A tryptophan in a long loop of the target lies at the center of this site, where a helix and a strand of the binder meet. The target is a desulfoferrodoxin ferrous iron-binding domain-containing protein from unclassified Planctomycetota, possibly a single domain of it, and the binder is a 94-residue minibinder. All structures and outcomes here come from a model's predictions, not from experiments.

Target sequence: MQGFDRRRFLKTIGISAVTAGLATTVGSLKSVNADEVDWFQNVNRVKDPLNKTPKEKGHAPVVQWPINIKNGEPFNLDIQIGETLHPMTSNHYIQWIEVYAGIEQVSRIEFSPLCPQAKVTIPVAVKESATLRILARCNQHGIWETTKKVIV

Starting binder: DDGIEVRSNSPEIARIQLRFARRVQRAARSGVSRRELHRLLVRYFRDARRRLRAVADNPTIFFRRLNGTRHRLAVYAGDIIVPVDFRIIFKGDQ

The two are predicted to dock like this:
């Protein structure tokens, strides 16, 4: 975490003033991981990108966006649920996709099983480099997450 | 209820989330530094997580900011979904 600026941290992840003190202002914070927490607990993720399970292939969000993103200008996130497209049937489907910048909700898309594929394109903009969380809920297999670092 | 919204069919879970929200709201209004508020937020979240794990089977627990000052602590456990929304306003903010 060397070089992490509290002001830049606030801009990068868009968090509220409540979380603004997390990152950077006291050396004791960087030395004590016990004072850090993942605010998104018990979320399914790909464990090994080189050896994905069928469940991971069918659930982990796949996210694409253009290269050379400009500060503050809209760009499209293309999201689909999984690299193997997940079923969309009445008893087994993707219920929603949510996108977060840090802990800040950017978008939520709710599906019915009549939607033929769990795929969306959403416009986003970032004013500085940010980590996006893409979450998807399967009605049978829980909530799945992919994180992506967007550099501007 | 200081801008706290609860939609729940699981009052045991909701009670734990309300405790978290109220503790965070009091701390934010108390005049502590941003650093101290973050430390308190981490401590309160860990306490809520522990209590939630005692009453719900393998819960997924999210804390996030929805917009402006509005935040959500949400719990998912099987078919149970409990979202608790609340506002966090620092002392001196208008």
């Amino acid at each position: 975490m060397q070089g992490f600026d509290r002001r830049r941290f606030l801009k990068t992840i868009g968090i509220s003033a409540v979380t603004a003190g997390l990152a950077t202002t006291v050396g004791s914070l960087k030395s004590v991981n016990a004072d850090e927490v993942d605010w998104f607990q018990n979320v399914n993720r790909v464990k090994d990108p080189l050896n994905k399970t069928p469940k991971e292939k069918g659930h982990a969000p796949v996210v694409q966006w253009p290269i050379n993103i400009k500060n503050g200008e809209p760009f499209n996130l293309d999201i689909q649920i999984g690299e193997t497209l997940h079923p969309m049937t009445s008893n087994h489907y993707i219920q929603w996709i949510e996108v977060y910048a840090g802990i800040e909700q950017v978008s939520r898309i709710e599906f019915s099983p009549l939607c033929p594929q769990a795929k969306v394109t959403i416009p986003v903009a970032v004013k500085e480099s940010a980590t996006l969380r893409i979450l998807a809920r399967c009605n049978q297999h829980g909530i799945w997450e992919t994180t992506k670092k967007v550099i501007v | 209820d200081d801008g706290i919204e609860v939609r729940s069919n699981s009052p045991e879970i909701a009670r734990i989330q309300l405790r978290f929200a109220r503790r965070v709201q009091r701390a934010a209004r108390s005049g502590v530094s941003r650093r101290e508020l973050h430390r308190l937020l981490v401590r309160y979240f860990r306490d809520a997580r522990r209590r939630l794990r005692a009453v719900a089977d393998n819960p997924t627990i999210f804390f996030r900011r929805l917009n402006g000052t509005r935040h959500r602590l949400a719990v998912y456990a099987g078919d149970i979904i409990v979202p608790v929304d609340f506002r966090i306003i620092f002392k001196g903010d208008q």

That tryptophan is the target's W39. In the starting design, the binder's second helix covers it, while the first strand pairs with the target's backbone at W39, Q41, I103 and Q105. Farther along, binder residues Y76, G78 and I81 meet a patch formed by the target's W96, R137 and I143. Every swap is made in the binder.

Trial 1, F45->Y, is predicted to diminish binding. F45 sits on the second helix, against the target's V37, W39 and Q41. Tyrosine adds only a hydroxyl, which may be costly to bury there, but the model cannot place the variant reliably, so this is an inference.

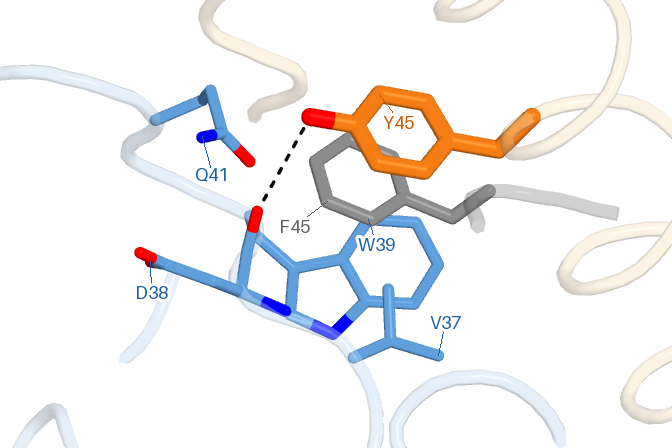
F45->Y, with the old side chain in gray, the new one in orange, and target residues V37, D38, W39 and Q41 in blue. The close-ups each come from a single predicted structure, whose polar contacts are dashed; the text goes by what most predictions agree on, which may be fewer bonds.

Trial 2, T60->L, is strongly disfavored by the calculation. T60, on the first strand, hydrogen-bonds to the backbone of the target's N42. Leucine gives up the hydroxyl along with the compact, beta-branched shape that suits a strand. With no dependable structure for the variant, this trial cannot tell those losses apart.

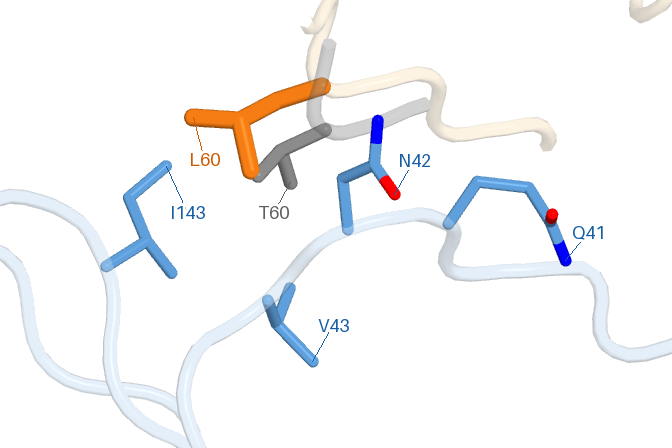
T60->L beside target residues Q41, N42, V43 and I143.

In trial 3, H38->E/R65->P is predicted to bind far more weakly. H38, on the second helix, touches the target's G21. R65, on the first strand, pairs with the backbone of the target's I103 and Q105 and forms a salt bridge with E104. Proline has neither an amide hydrogen nor a charge, which could explain the drop, but the binding geometry is uncertain and neither swap is tested alone.

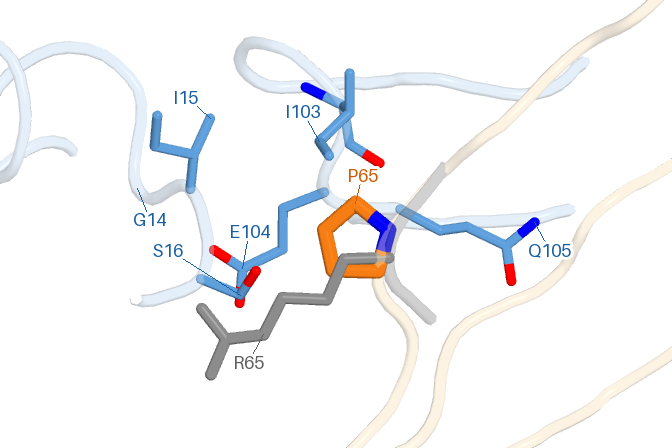
R65->P, with the variant overlaid on the earlier design's pose, near target residues I103, E104 and Q105.

Trial 4, F63->Q, makes the design much less likely to bind, by the model. F63 pairs its backbone with the target's W39 and rests against both W39 and I103. A flexible, polar glutamine is probably a poor substitute for a ring on this hydrophobic surface, and no trustworthy arrangement of the complex emerges.

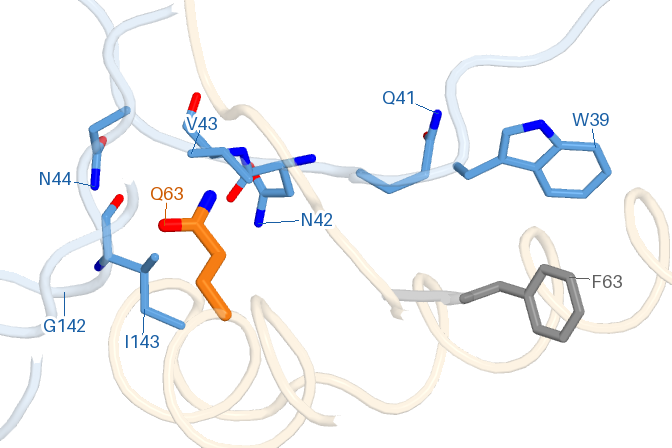
F63->Q, superimposed on the earlier design's pose, with target residues including W39, Q41, N42 and I143.

Trial 5 combines F62->L/R64->P and is predicted to be harmful, so the starting design remains the best so far. On the first strand, F62 nestles among the target's F40, V43, L135 and I143, while R64 lies against F40 and Y100 and hydrogen-bonds to the latter. Proline may distort the strand, although the variant's placement is unresolved and the two effects cannot be separated.

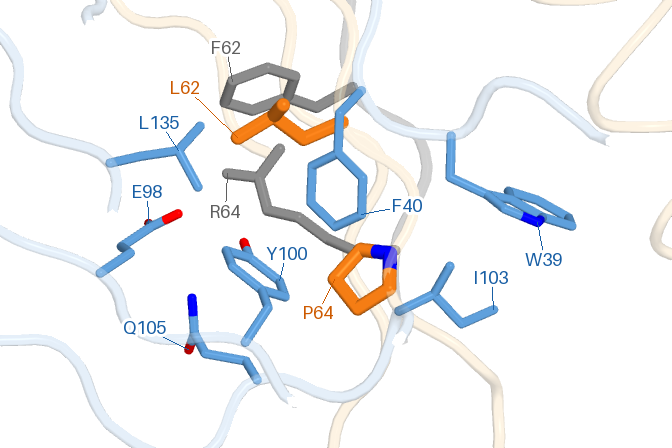
F62->L/R64->P amid target residues including F40, Y100, I103 and L135.

Trial 6, R64->S, is predicted to boost binding greatly. Serine still touches the target's Y100, but loses arginine's hydrogen bond to it and the contact with F40, and the binder shifts. Those losses do not explain a gain. One possibility is that a small side chain lets the strand settle more comfortably while keeping the amide hydrogen that proline lacks. This becomes the best design so far, and S64 is carried forward.

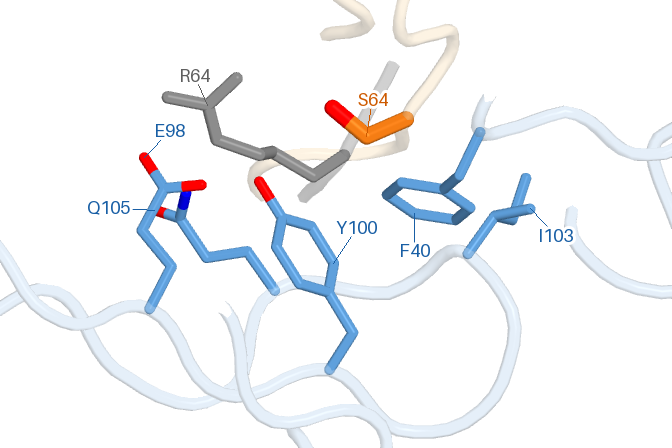
R64->S with target residues F40, E98, Y100, I103 and Q105.

In trial 7, the calculation disfavors H38->M/S64->Y relative to that new best. H38, by now against the target's T25, V26 and L29, gives way to a methionine touching L29 and V32. Y64 reaches the target's F40, I103 and Q105 as well as Y100. The binder moves, however, so that its V42 leaves the target's D35 and its L66 leaves Q105. Bulk at position 64 may cost contacts elsewhere, though methionine could also be responsible. Neither swap is kept.

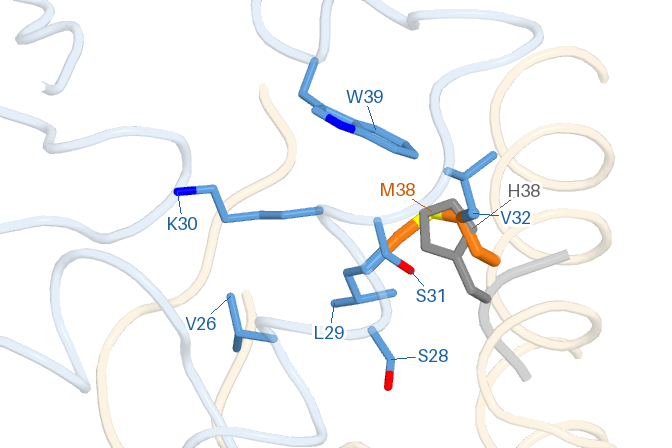
H38->M near target residues including V26, L29, V32 and W39.

Trial 8, R49->I/F62->L, is predicted to bind more tightly. On the second helix, I49 stays against the target's Q41 without arginine's hydrogen bond. L62 keeps the target's F40 and L135 but no longer reaches V43 or I143. As the binder resettles, its H38 gains a hydrogen bond to the backbone of the target's D35, which may contribute. Neither swap can take the credit alone, but leucine is evidently acceptable here, which casts suspicion on the proline in trial 5. Both swaps join S64 in the best design so far.

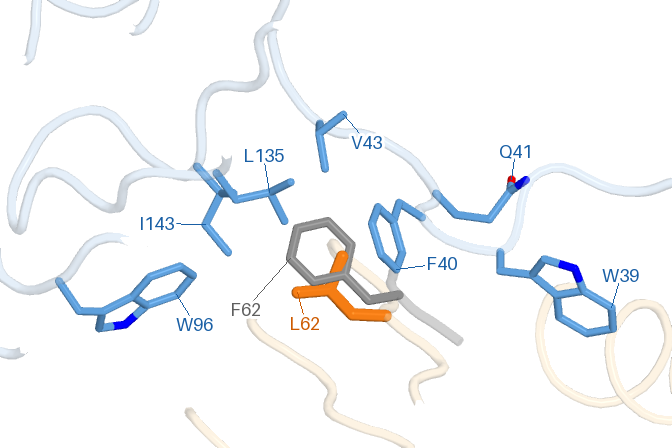
F62->L among target residues including F40, V43, L135 and I143.

Trial 9, R39->E/F63->Y, leaves predicted binding about the same. The binder's R39, on the second helix, forms a salt bridge with the target's D35. Glutamate finds no lasting partner, and the bond from binder H38 to D35 also disappears as the pose changes. Y63 preserves the backbone pairing and the contacts with the target's W39 and I103. Set beside the glutamine result, this suggests that an aromatic ring is what counts at position 63. The swaps are not adopted.

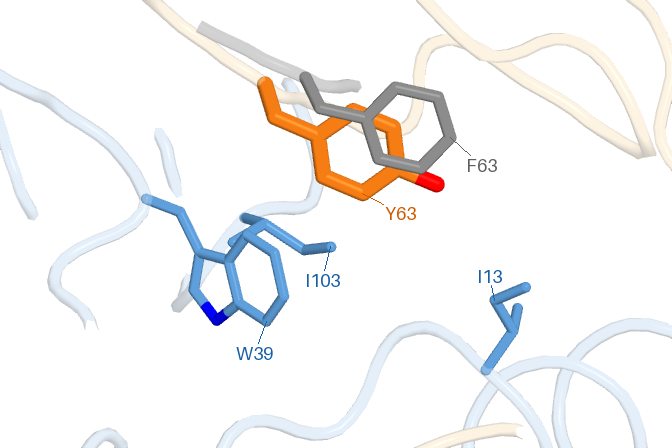
F63->Y with target residues I13, W39 and I103.

Trial 10, L37->F, is predicted to be harmless but no help. This second-helix position touches the target's V18 in the starting design, yet has no consistent contact in the best design so far. Phenylalanine makes none either, despite some movement of the binder, so L37 stays.

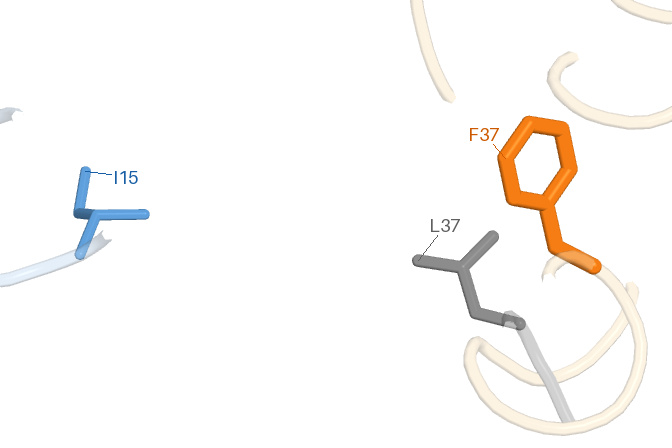
L37->F and target residue I15.

With R46->K/T69->R, trial 11 is about as likely to bind as the best design so far, by the model. R46 reaches from the second helix to hydrogen-bond with the backbone of the target's A34 and E36, whereas lysine leans on V37 in a shifted pose. Binder loop position 69 makes no stable contact with either side chain. The arginine's bonds appear replaceable, but neither swap is retained.

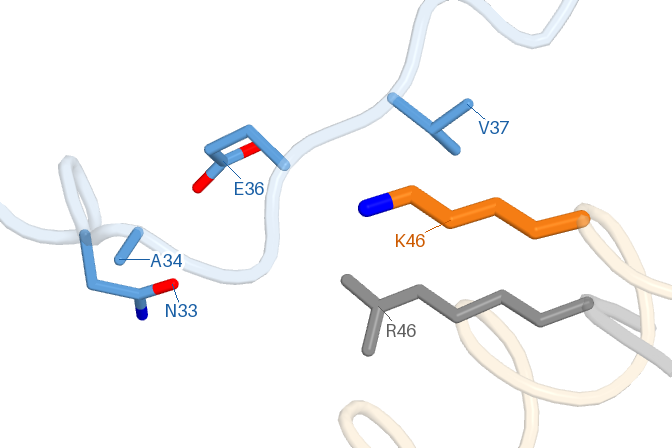
R46->K beside target residues N33, A34, E36 and V37.

Trial 12, T69->W/G78->Y, is predicted to diminish binding sharply. T69 has no regular partner, while the backbone of G78, in another binder loop, hydrogen-bonds to the target's R137. Glycine allows turns and close approaches that tyrosine may not, and a bulky tryptophan could cause trouble of its own. The model settles on no credible complex, leaving the cause open.

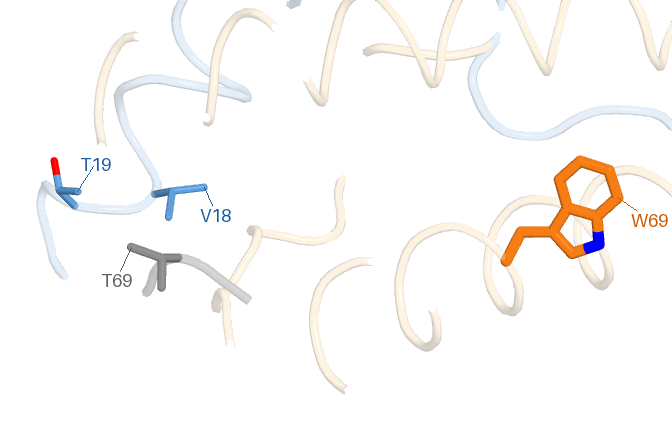
T69->W, with the variant mapped onto the earlier design's pose, near target residues V18 and T19.

In trial 13, L41->N is neither favored nor disfavored by the calculation. L41, on the second helix, lies against the target's I15 and W39. After a shift, asparagine only grazes G21 and W39. This hydrophobic contact therefore seems dispensable, although leucine stays in the design.

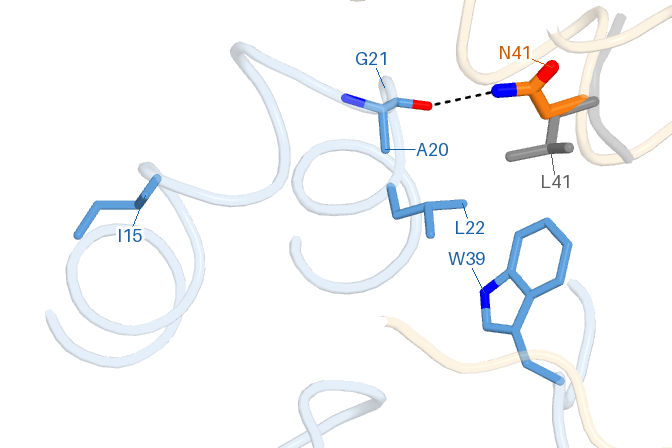
L41->N with target residues I15, A20, G21, L22 and W39.

Trial 14, T60->V, is predicted to bind about equally well and is not carried forward. Valine loses the hydrogen bond to the target's N42 but keeps the contact with I143 as the binder adjusts. Leucine also lacks a hydroxyl and fares far worse, so a small, beta-branched shape probably matters more than the bond. The two swaps are made in different backgrounds, which limits the comparison.

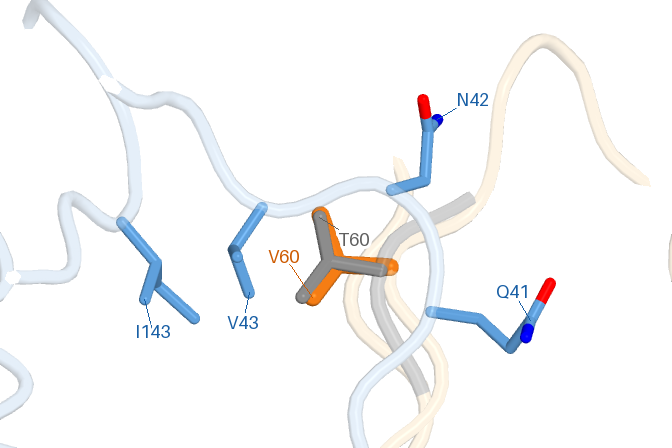
T60->V beside target residues Q41, N42, V43 and I143.

Trial 15, I81->V/K91->P, makes little difference to predicted binding. I81, on the third strand, rests against the target's R137, which the shorter valine only brushes in an altered pose. Binder loop position 91 has no persistent contact before or after. Both swaps seem tolerated, and neither is kept.

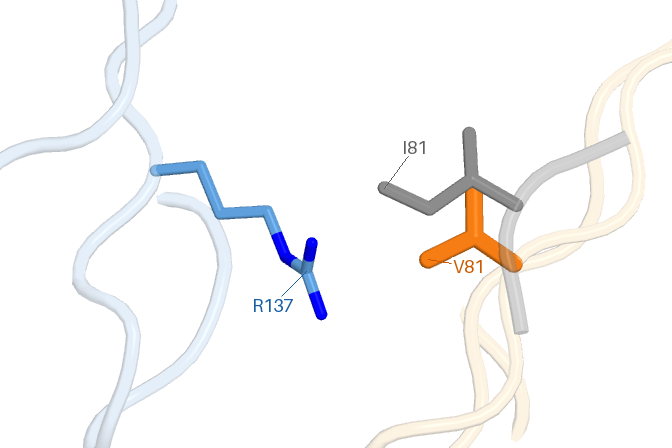
I81->V next to target residue R137.

The best design overall comes from trial 8. It carries R49->I/F62->L/R64->S, has a confidently modelled interface, and is predicted to bind far more tightly than the start.

Final binder: DDGIEVRSNSPEIARIQLRFARRVQRAARSGVSRRELHRLLVRYFRDAIRRLRAVADNPTILFSRLNGTRHRLAVYAGDIIVPVDFRIIFKGDQ

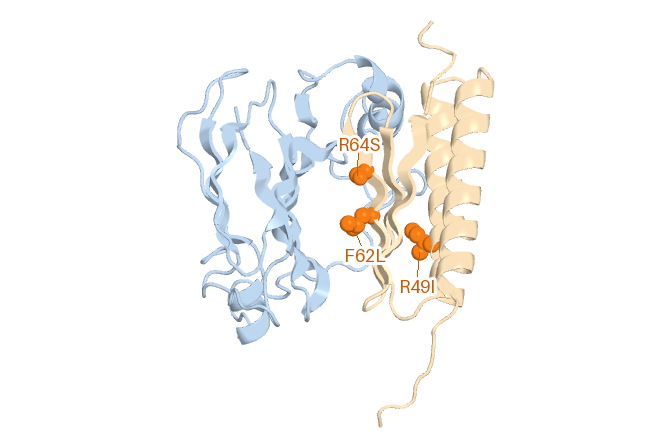
The whole final complex, with the target in pale blue, the binder in pale orange, and side chains that differ from the start as orange spheres.

Against this target, the predictions favor a binder strand whose backbone at positions 61, 63 and 65 pairs with the target's Q41, W39, I103 and Q105. Along that strand they prefer a small, beta-branched residue at 60, a hydrophobic one such as leucine at 62 facing the target's F40 and L135, and an aromatic ring at 63 against W39 and I103. A small serine at 64, next to the target's Y100, is the clearest single gain, and the best design keeps arginine at 65 opposite the target's E104.

On the binder's second helix, the predictions favor phenylalanine over tyrosine at 45 and accept isoleucine at 49, while positions 37, 39, 41 and 46 tolerate the swaps tried. They argue against leucine at 60, glutamine at 63 and probably bulk at 64. Proline in the first strand and loss of the binder's G78 beside the target's R137 are also best avoided, though that evidence comes only from paired swaps.